Scientist: The target is an elongation factor Tu-type domain-containing protein from Thermococcus: MGLFDVFKKREKEVQIFSRKSVGKFKVEKTFKIFGKEVLVGEVIEGVIYPGYKIKGERAALIREIQRDRQEVDFALEYDKVALVLDGKLNPKVGEILEVYQS

The starting antibody Fv is: VH: EVQLVESGGGLVQPGGSLRLSCAASGFTFSRFAMNWVRQAPGKGLEWVGEISTTSSGGTTHYAESVKGRFTISRDDSKNSLYLQMNSLKTEDTAVYYCARLFYILGPSRNIENWIDPWGQGTTVTVSS VL: DIVMTQTPLSLSVTPGQPASISCKSSQSLGDDNIASNLNWVLQKPGQSPQRLIYEVSNRLSGVPDRFSGSGSGTDFTLKISRVEAEDVGVYYCMQLVESVTFGQGTKLEIK

How does it sit?

Colleague: All structures and outcomes here are computed predictions, plausible but untested. Numbering is sequential along each chain; H: and L: mark the heavy and light chains, and target residues have no prefix. The light chain follows Lys29 through Gly35, making backbone hydrogen bonds. CDR-H1 and CDR-H2 meet acidic Glu64, Glu71 and Asp73, while CDR-H3 reaches Ile33, Val40 and Arg69.

Scientist: H:Phe102 has no stable contact, L:Asn37 grazes Phe31 through Ile33, and L:Val97 rests against Lys32. Is binding preserved, improved or reduced following H:F102A, L:N37L and L:V97L?

Colleague: Reduced, in the prediction. L:Leu37 packs against Phe31 and Ile33, and L:Leu97 keeps valine's contacts. H:Ala102 might support its loop less well, but the contacts don't explain the loss.

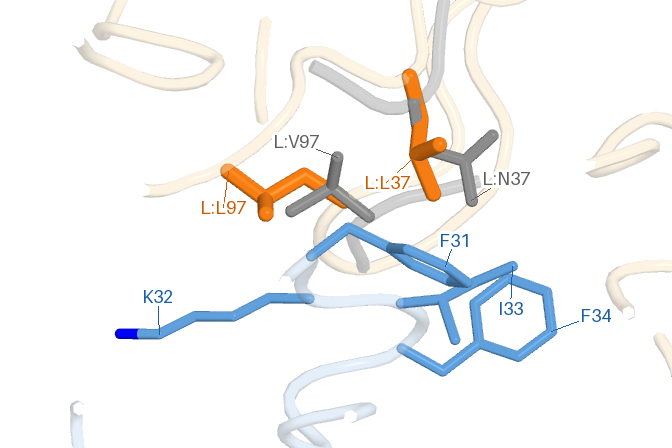
L:V97L and L:N37L beside Phe31 through Phe34, with old side chains gray, new ones orange and target residues blue. Dashes in these pictures mark polar contacts in a single prediction; the description keeps to bonds found in a majority of the models.

Scientist: H:Leu105 touches Val40 and Ala82; L:Asn33 brushes Lys92. Are H:L105Q and L:N33D bad news for binding?

Colleague: No, the prediction is neutral. H:Gln105 hydrogen-bonds to Arg69 and L:Asp33 forms a salt bridge with Lys92, perhaps offsetting lost hydrophobic packing.

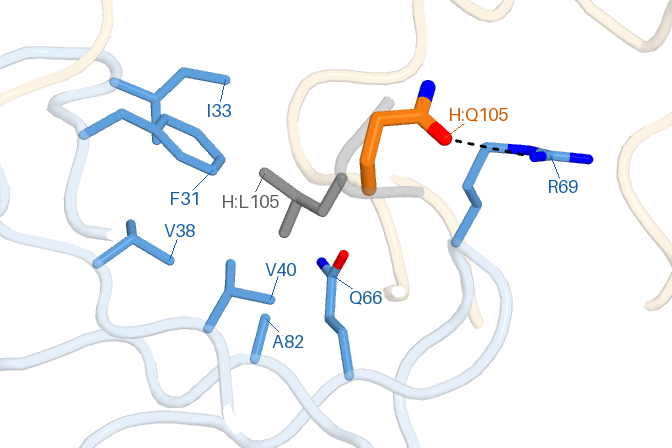
H:L105Q among Val40, Arg69 and Ala82.

Scientist: H:Pro107 skims Arg69, and L:Leu96 bonds backbone to backbone with Phe34. Do H:P107I and L:L96D reduce the hold?

Colleague: No, the modelled hold is about the same. H:Ile107 reaches Lys80, and L:Asp96 keeps the backbone bond, which needs no particular side chain.

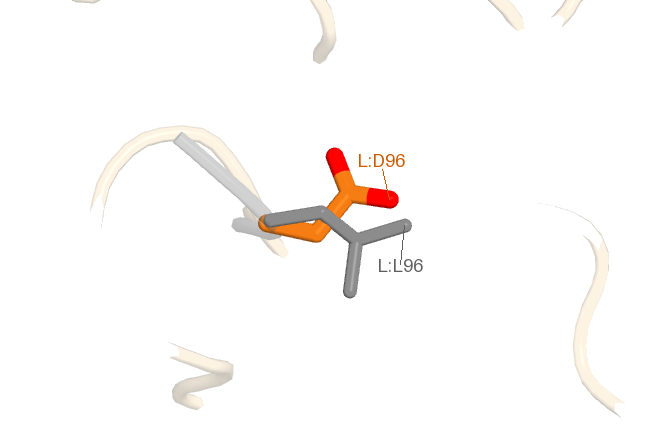
L:L96D, with no target residue close enough to draw.

Scientist: H:Tyr103 lies against Ile33 and Gln66; H:Arg109 has no lasting partner. With H:Y103N and H:R109S, does the binder hold on differently?

Colleague: Yes, it is predicted to hold better, and becomes the current lead. H:Asn103 retains Ile33, H:Ser109 grazes Asp68, and H:Trp114 now meets Arg69. Removing positive charge near Arg69 may help, though neither substitution is isolated.

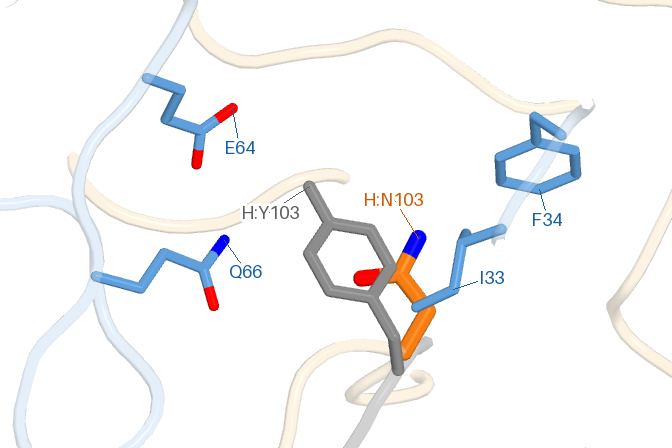
H:Y103N beside Ile33 and Gln66.

Scientist: H:Ala33 has no consistent contact, while H:Ile104 nestles among Phe31, Ile33, Val38, Gln66 and Ala82. Would H:A33G with H:I104N be an upgrade?

Colleague: Yes, a predicted upgrade, and both carry forward. H:Gly33 gains no partner, and H:Asn104 only brushes Phe31 and Arg69. The contacts don't explain it; perhaps the loops settle more easily.

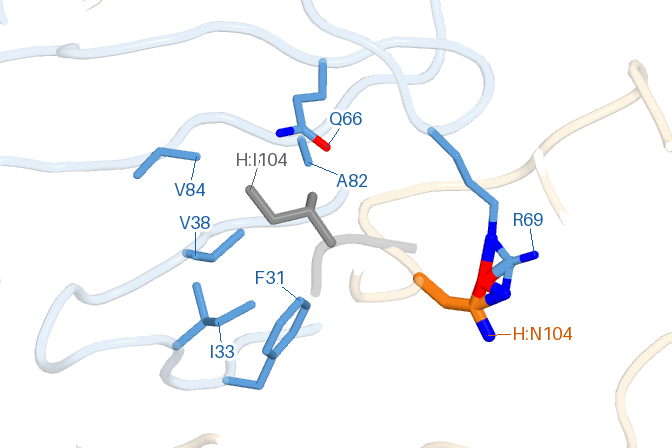
H:I104N among Phe31, Val38 and Arg69.

Scientist: Now H:Asn103 skims Ile33 and Arg69, and H:Leu105 rests on Phe31. Briefly, what follows from H:N103Y with H:L105D?

Colleague: A steep predicted decline. H:Tyr103 contacts Ile33, Gln66 and Val84. H:Asp105 bonds to Arg69's backbone but sits near Asp68, so charge repulsion is a plausible cause.

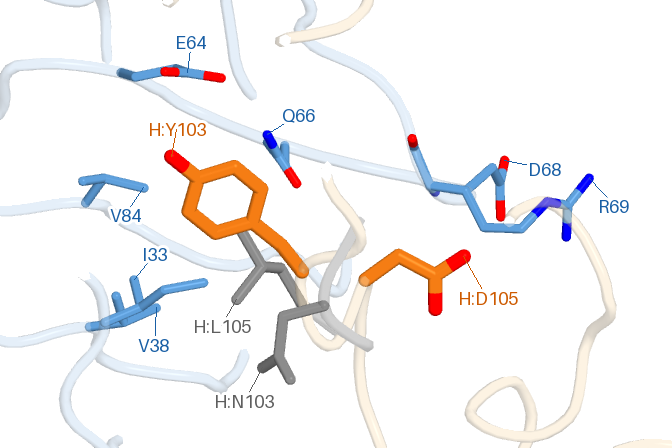
H:N103Y and H:L105D near Ile33, Asp68 and Arg69.

Scientist: H:Ser30 grazes Glu71; L:Leu96 touches Ile33 and bonds to Phe34. Do H:S30D and L:L96T preserve, improve or reduce binding?

Colleague: They reduce predicted binding. L:Thr96 keeps the backbone bond but loses Ile33, and H:Asp30 puts an acid near Glu71. Either could contribute.

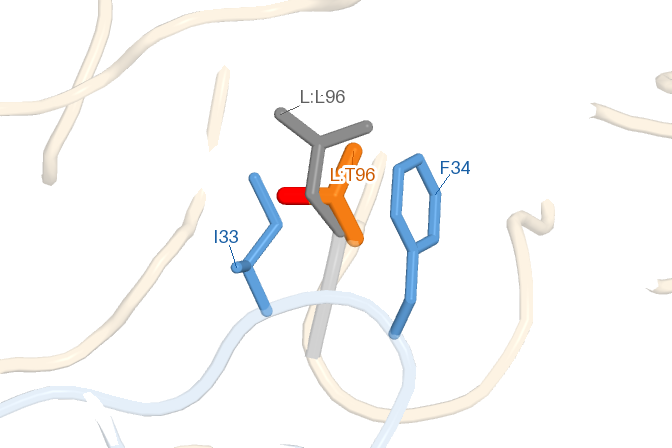
L:L96T beside Ile33 and Phe34.

Scientist: H:Arg31 pairs with Asp73, H:Phe32 leans on Gln70, and L:Asn33 bonds to Pro91's backbone. Are H:R31N, H:F32Q and L:N33I bad news?

Colleague: Yes, computed binding suffers badly. The replacements hydrogen-bond to Gln70, Arg69 and Thr30 respectively, which apparently cannot make up for losses that include the Asp73 salt bridge.

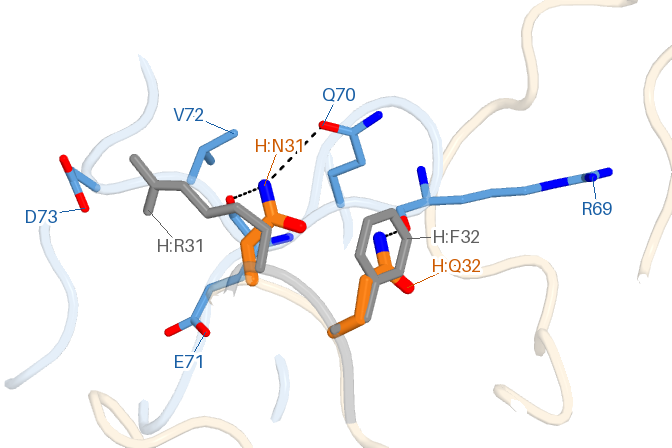
H:R31N and H:F32Q along Arg69 through Asp73.

Scientist: H:Asn104 lightly touches Phe31 and Arg69; L:Ala35 meets Lys29 and bonds to Thr30's backbone. Do H:N104I and L:A35P weaken the hold?

Colleague: Yes, the predicted hold is much weaker. H:Ile104 regains packing, but L:Pro35 loses the Thr30 bond, possibly because proline lacks an amide hydrogen. Either substitution may carry the cost.

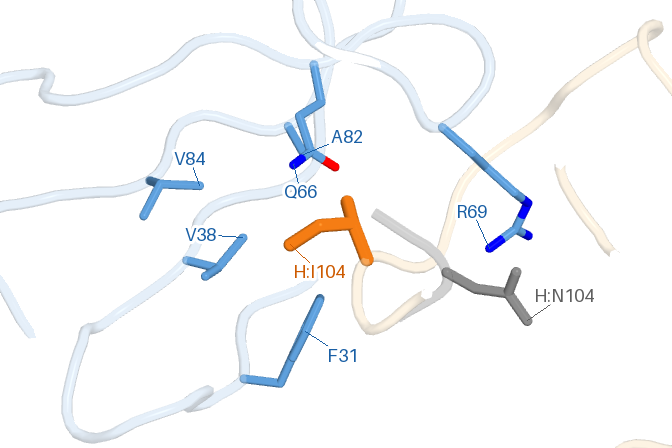
H:N104I among Phe31, Val38 and Gln66.

Scientist: H:Ser56 hydrogen-bonds to Glu64, and H:Asn104 still skims Phe31 and Arg69. Do H:S56G and H:N104R change the hold?

Colleague: Yes, the modelled binder loses much of its hold. The pose shifts, H:Gly56 releases Glu64, and H:Arg31 loses Glu71 and Asp73. H:Arg104 lies against Gln66 and Arg69, where like charges may repel.

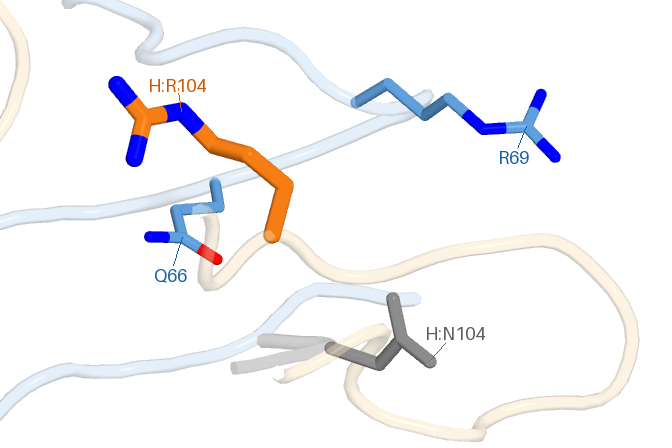
H:N104R near Gln66 and Arg69, with the old binder laid onto the new pose.

Scientist: H:Leu105 contacts Phe31; H:Ile115 has no regular target partner. Suppose we swap in H:L105N and H:I115L. An upgrade?

Colleague: No, more of a wash in the prediction. H:Asn105 bonds to Gln66 and touches Ala82, perhaps an even trade. H:Leu115 stays unengaged.

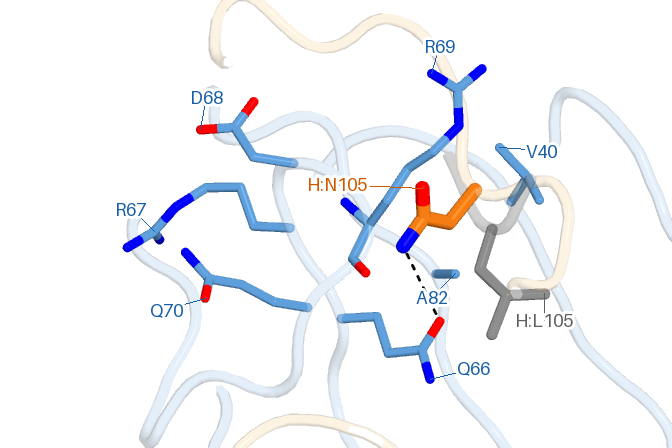
H:L105N beside Gln66 and Ala82.

Scientist: H:Asn103 grazes Ile33 and Arg69, H:Leu105 meets Phe31, and H:Trp114 rests against Arg69. How would you sum up H:N103Y, H:L105D and H:W114D?

Colleague: Predicted improvement, making this the current lead. H:Tyr103 fits against Ile33, Phe34, Gln66 and Val84. H:Asp105 bonds to Arg69's backbone, H:Asp114 forms a salt bridge with Arg69, and H:Ser109 bonds to Asp68. The first two substitutions fare badly as a pair, so H:W114D makes the difference here, probably by anchoring the loop to Arg69.

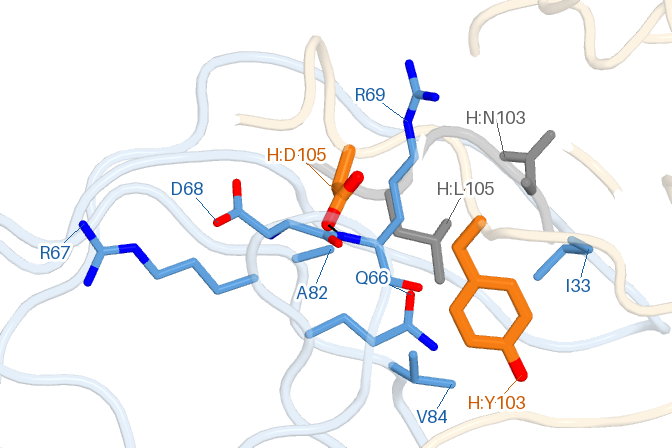
H:N103Y and H:L105D among Ile33, Gln66, Arg69 and Val84.

Scientist: Neither H:Ile111 nor H:Ile115 reliably touches the target. Is binding preserved, improved or reduced by H:I111V and H:I115L?

Colleague: Preserved, as modelled. H:Asn113 gains a bond to Gln70, but both replacements stay unengaged and are probably too conservative to matter.

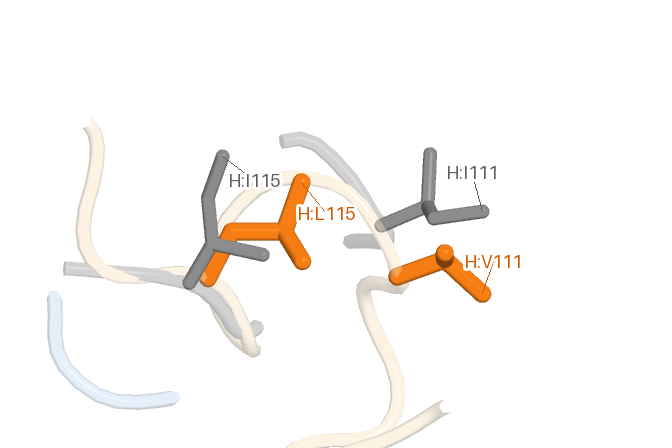
H:I115L and H:I111V, with no target residue near enough to show.

Scientist: H:Arg31 pairs with Glu71 and Asp73; H:Ser56 touches Arg63 and bonds to Glu64. Do H:R31Y and H:S56K spell trouble?

Colleague: Yes, expected binding drops sharply. H:Tyr31 keeps the Glu71 backbone bond but loses the salt bridges. H:Lys56 pairs with Glu64, though neighbouring Arg63 may offset that attraction.

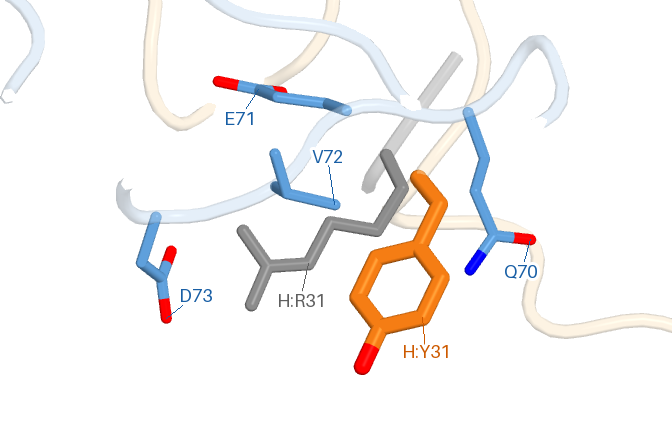
H:R31Y beside Gln70, Glu71 and Asp73.

Scientist: H:Ser56 holds Glu64, and H:Tyr103 covers Ile33, Phe34, Gln66 and Val84. Do H:S56Q and H:Y103L loosen the grip?

Colleague: Yes, the predicted grip is far weaker. No reliable pose emerges, so crowding at H:Gln56 or lost aromatic packing can only be guesses.

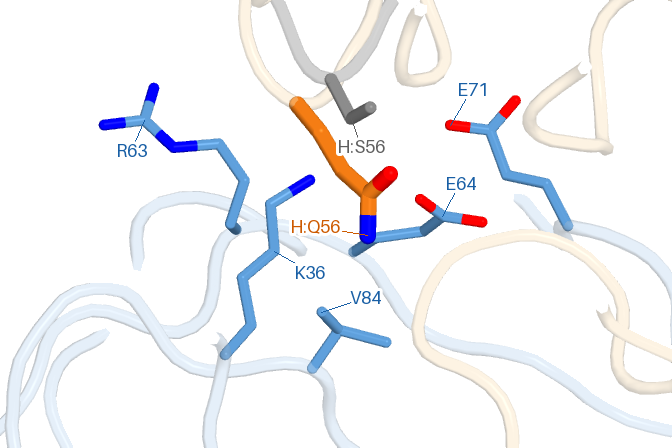
H:S56Q near Arg63 and Glu64, with the variant laid onto the earlier pose.

Scientist: H:Asn104 rests on Phe31, H:Asp114 pairs with Arg69, and H:Ile115 lacks a partner. With H:N104R, H:D114S and H:I115L, is the hold different?

Colleague: Yes, the computed hold falls a long way. None of the replacements keeps a stable contact, and H:Gly106 also releases Arg69. Removing an acid while adding positive charge probably suits Arg69 poorly.

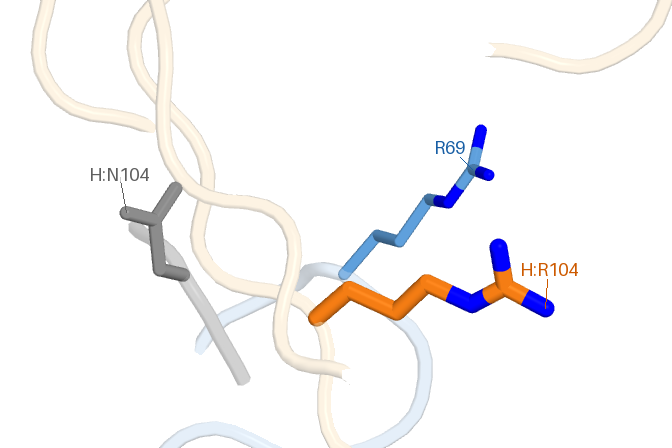
H:N104R near Arg69, with the old binder laid onto the new pose.

Scientist: H:Asp105 and H:Ser108 both contact Arg69. Would H:D105I with H:S108T be an upgrade?

Colleague: No, a predicted wash, so the current lead stays. H:Ile105 turns to Phe31, while H:Thr108 bonds to Asp68, possibly compensating for the lost Arg69 backbone bond.

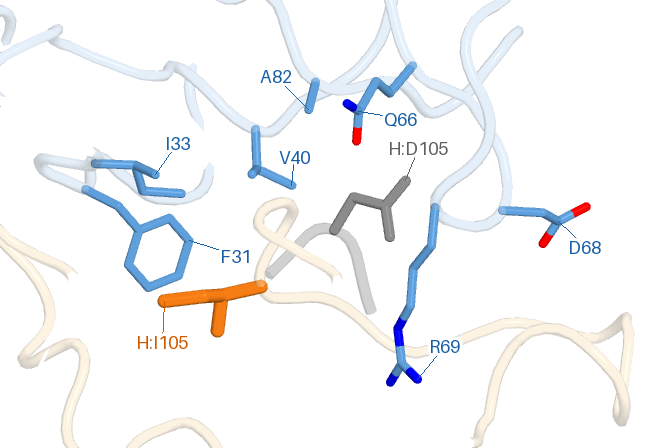
H:D105I among Phe31, Asp68 and Arg69.

Scientist: Which design is best overall?

Colleague: The one carrying H:A33G, H:I104N, H:L105D, H:R109S and H:W114D, with H:Tyr103 restored. It has a confident pose and is predicted to bind far better than the start: VH: EVQLVESGGGLVQPGGSLRLSCAASGFTFSRFGMNWVRQAPGKGLEWVGEISTTSSGGTTHYAESVKGRFTISRDDSKNSLYLQMNSLKTEDTAVYYCARLFYNDGPSSNIENDIDPWGQGTTVTVSS VL: DIVMTQTPLSLSVTPGQPASISCKSSQSLGDDNIASNLNWVLQKPGQSPQRLIYEVSNRLSGVPDRFSGSGSGTDFTLKISRVEAEDVGVYYCMQLVESVTFGQGTKLEIK

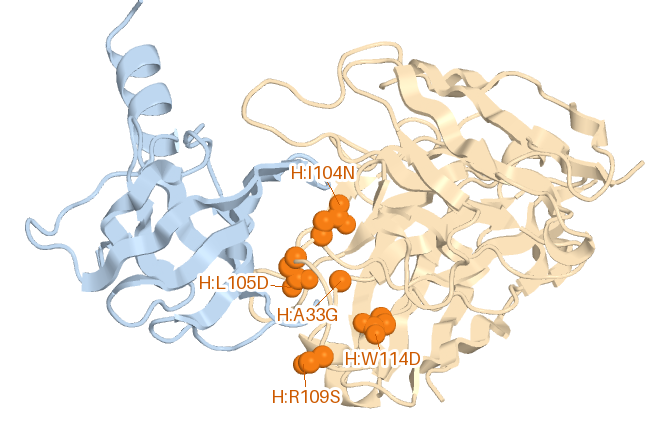
The final complex, target pale blue and binder pale orange, with side chains differing from the start as orange spheres.

Scientist: What does this target want from a binder?

Colleague: The predictions favor complementary charges: H:Arg31 facing Glu71 and Asp73, and H:Asp114 facing Arg69. They also favor small hydrogen-bonding residues, with H:Ser56 at Glu64 and H:Ser109 at Asp68. In that setting, aromatic H:Tyr103 covers Ile33 and Phe34, beside a modest, neutral H:Asn104, while L:Ala35, L:Leu96 and L:Val97 supply backbone bonds. The H:Asp105 position accepts polar or hydrophobic residues, but its acid fares well only alongside H:Asp114.

Because the substitutions come in groups, the cautions are inferences: avoid arginine in place of H:Asn104, proline in place of L:Ala35, and giving up the salt bridges at Arg69 or Asp73 for extra contacts elsewhere.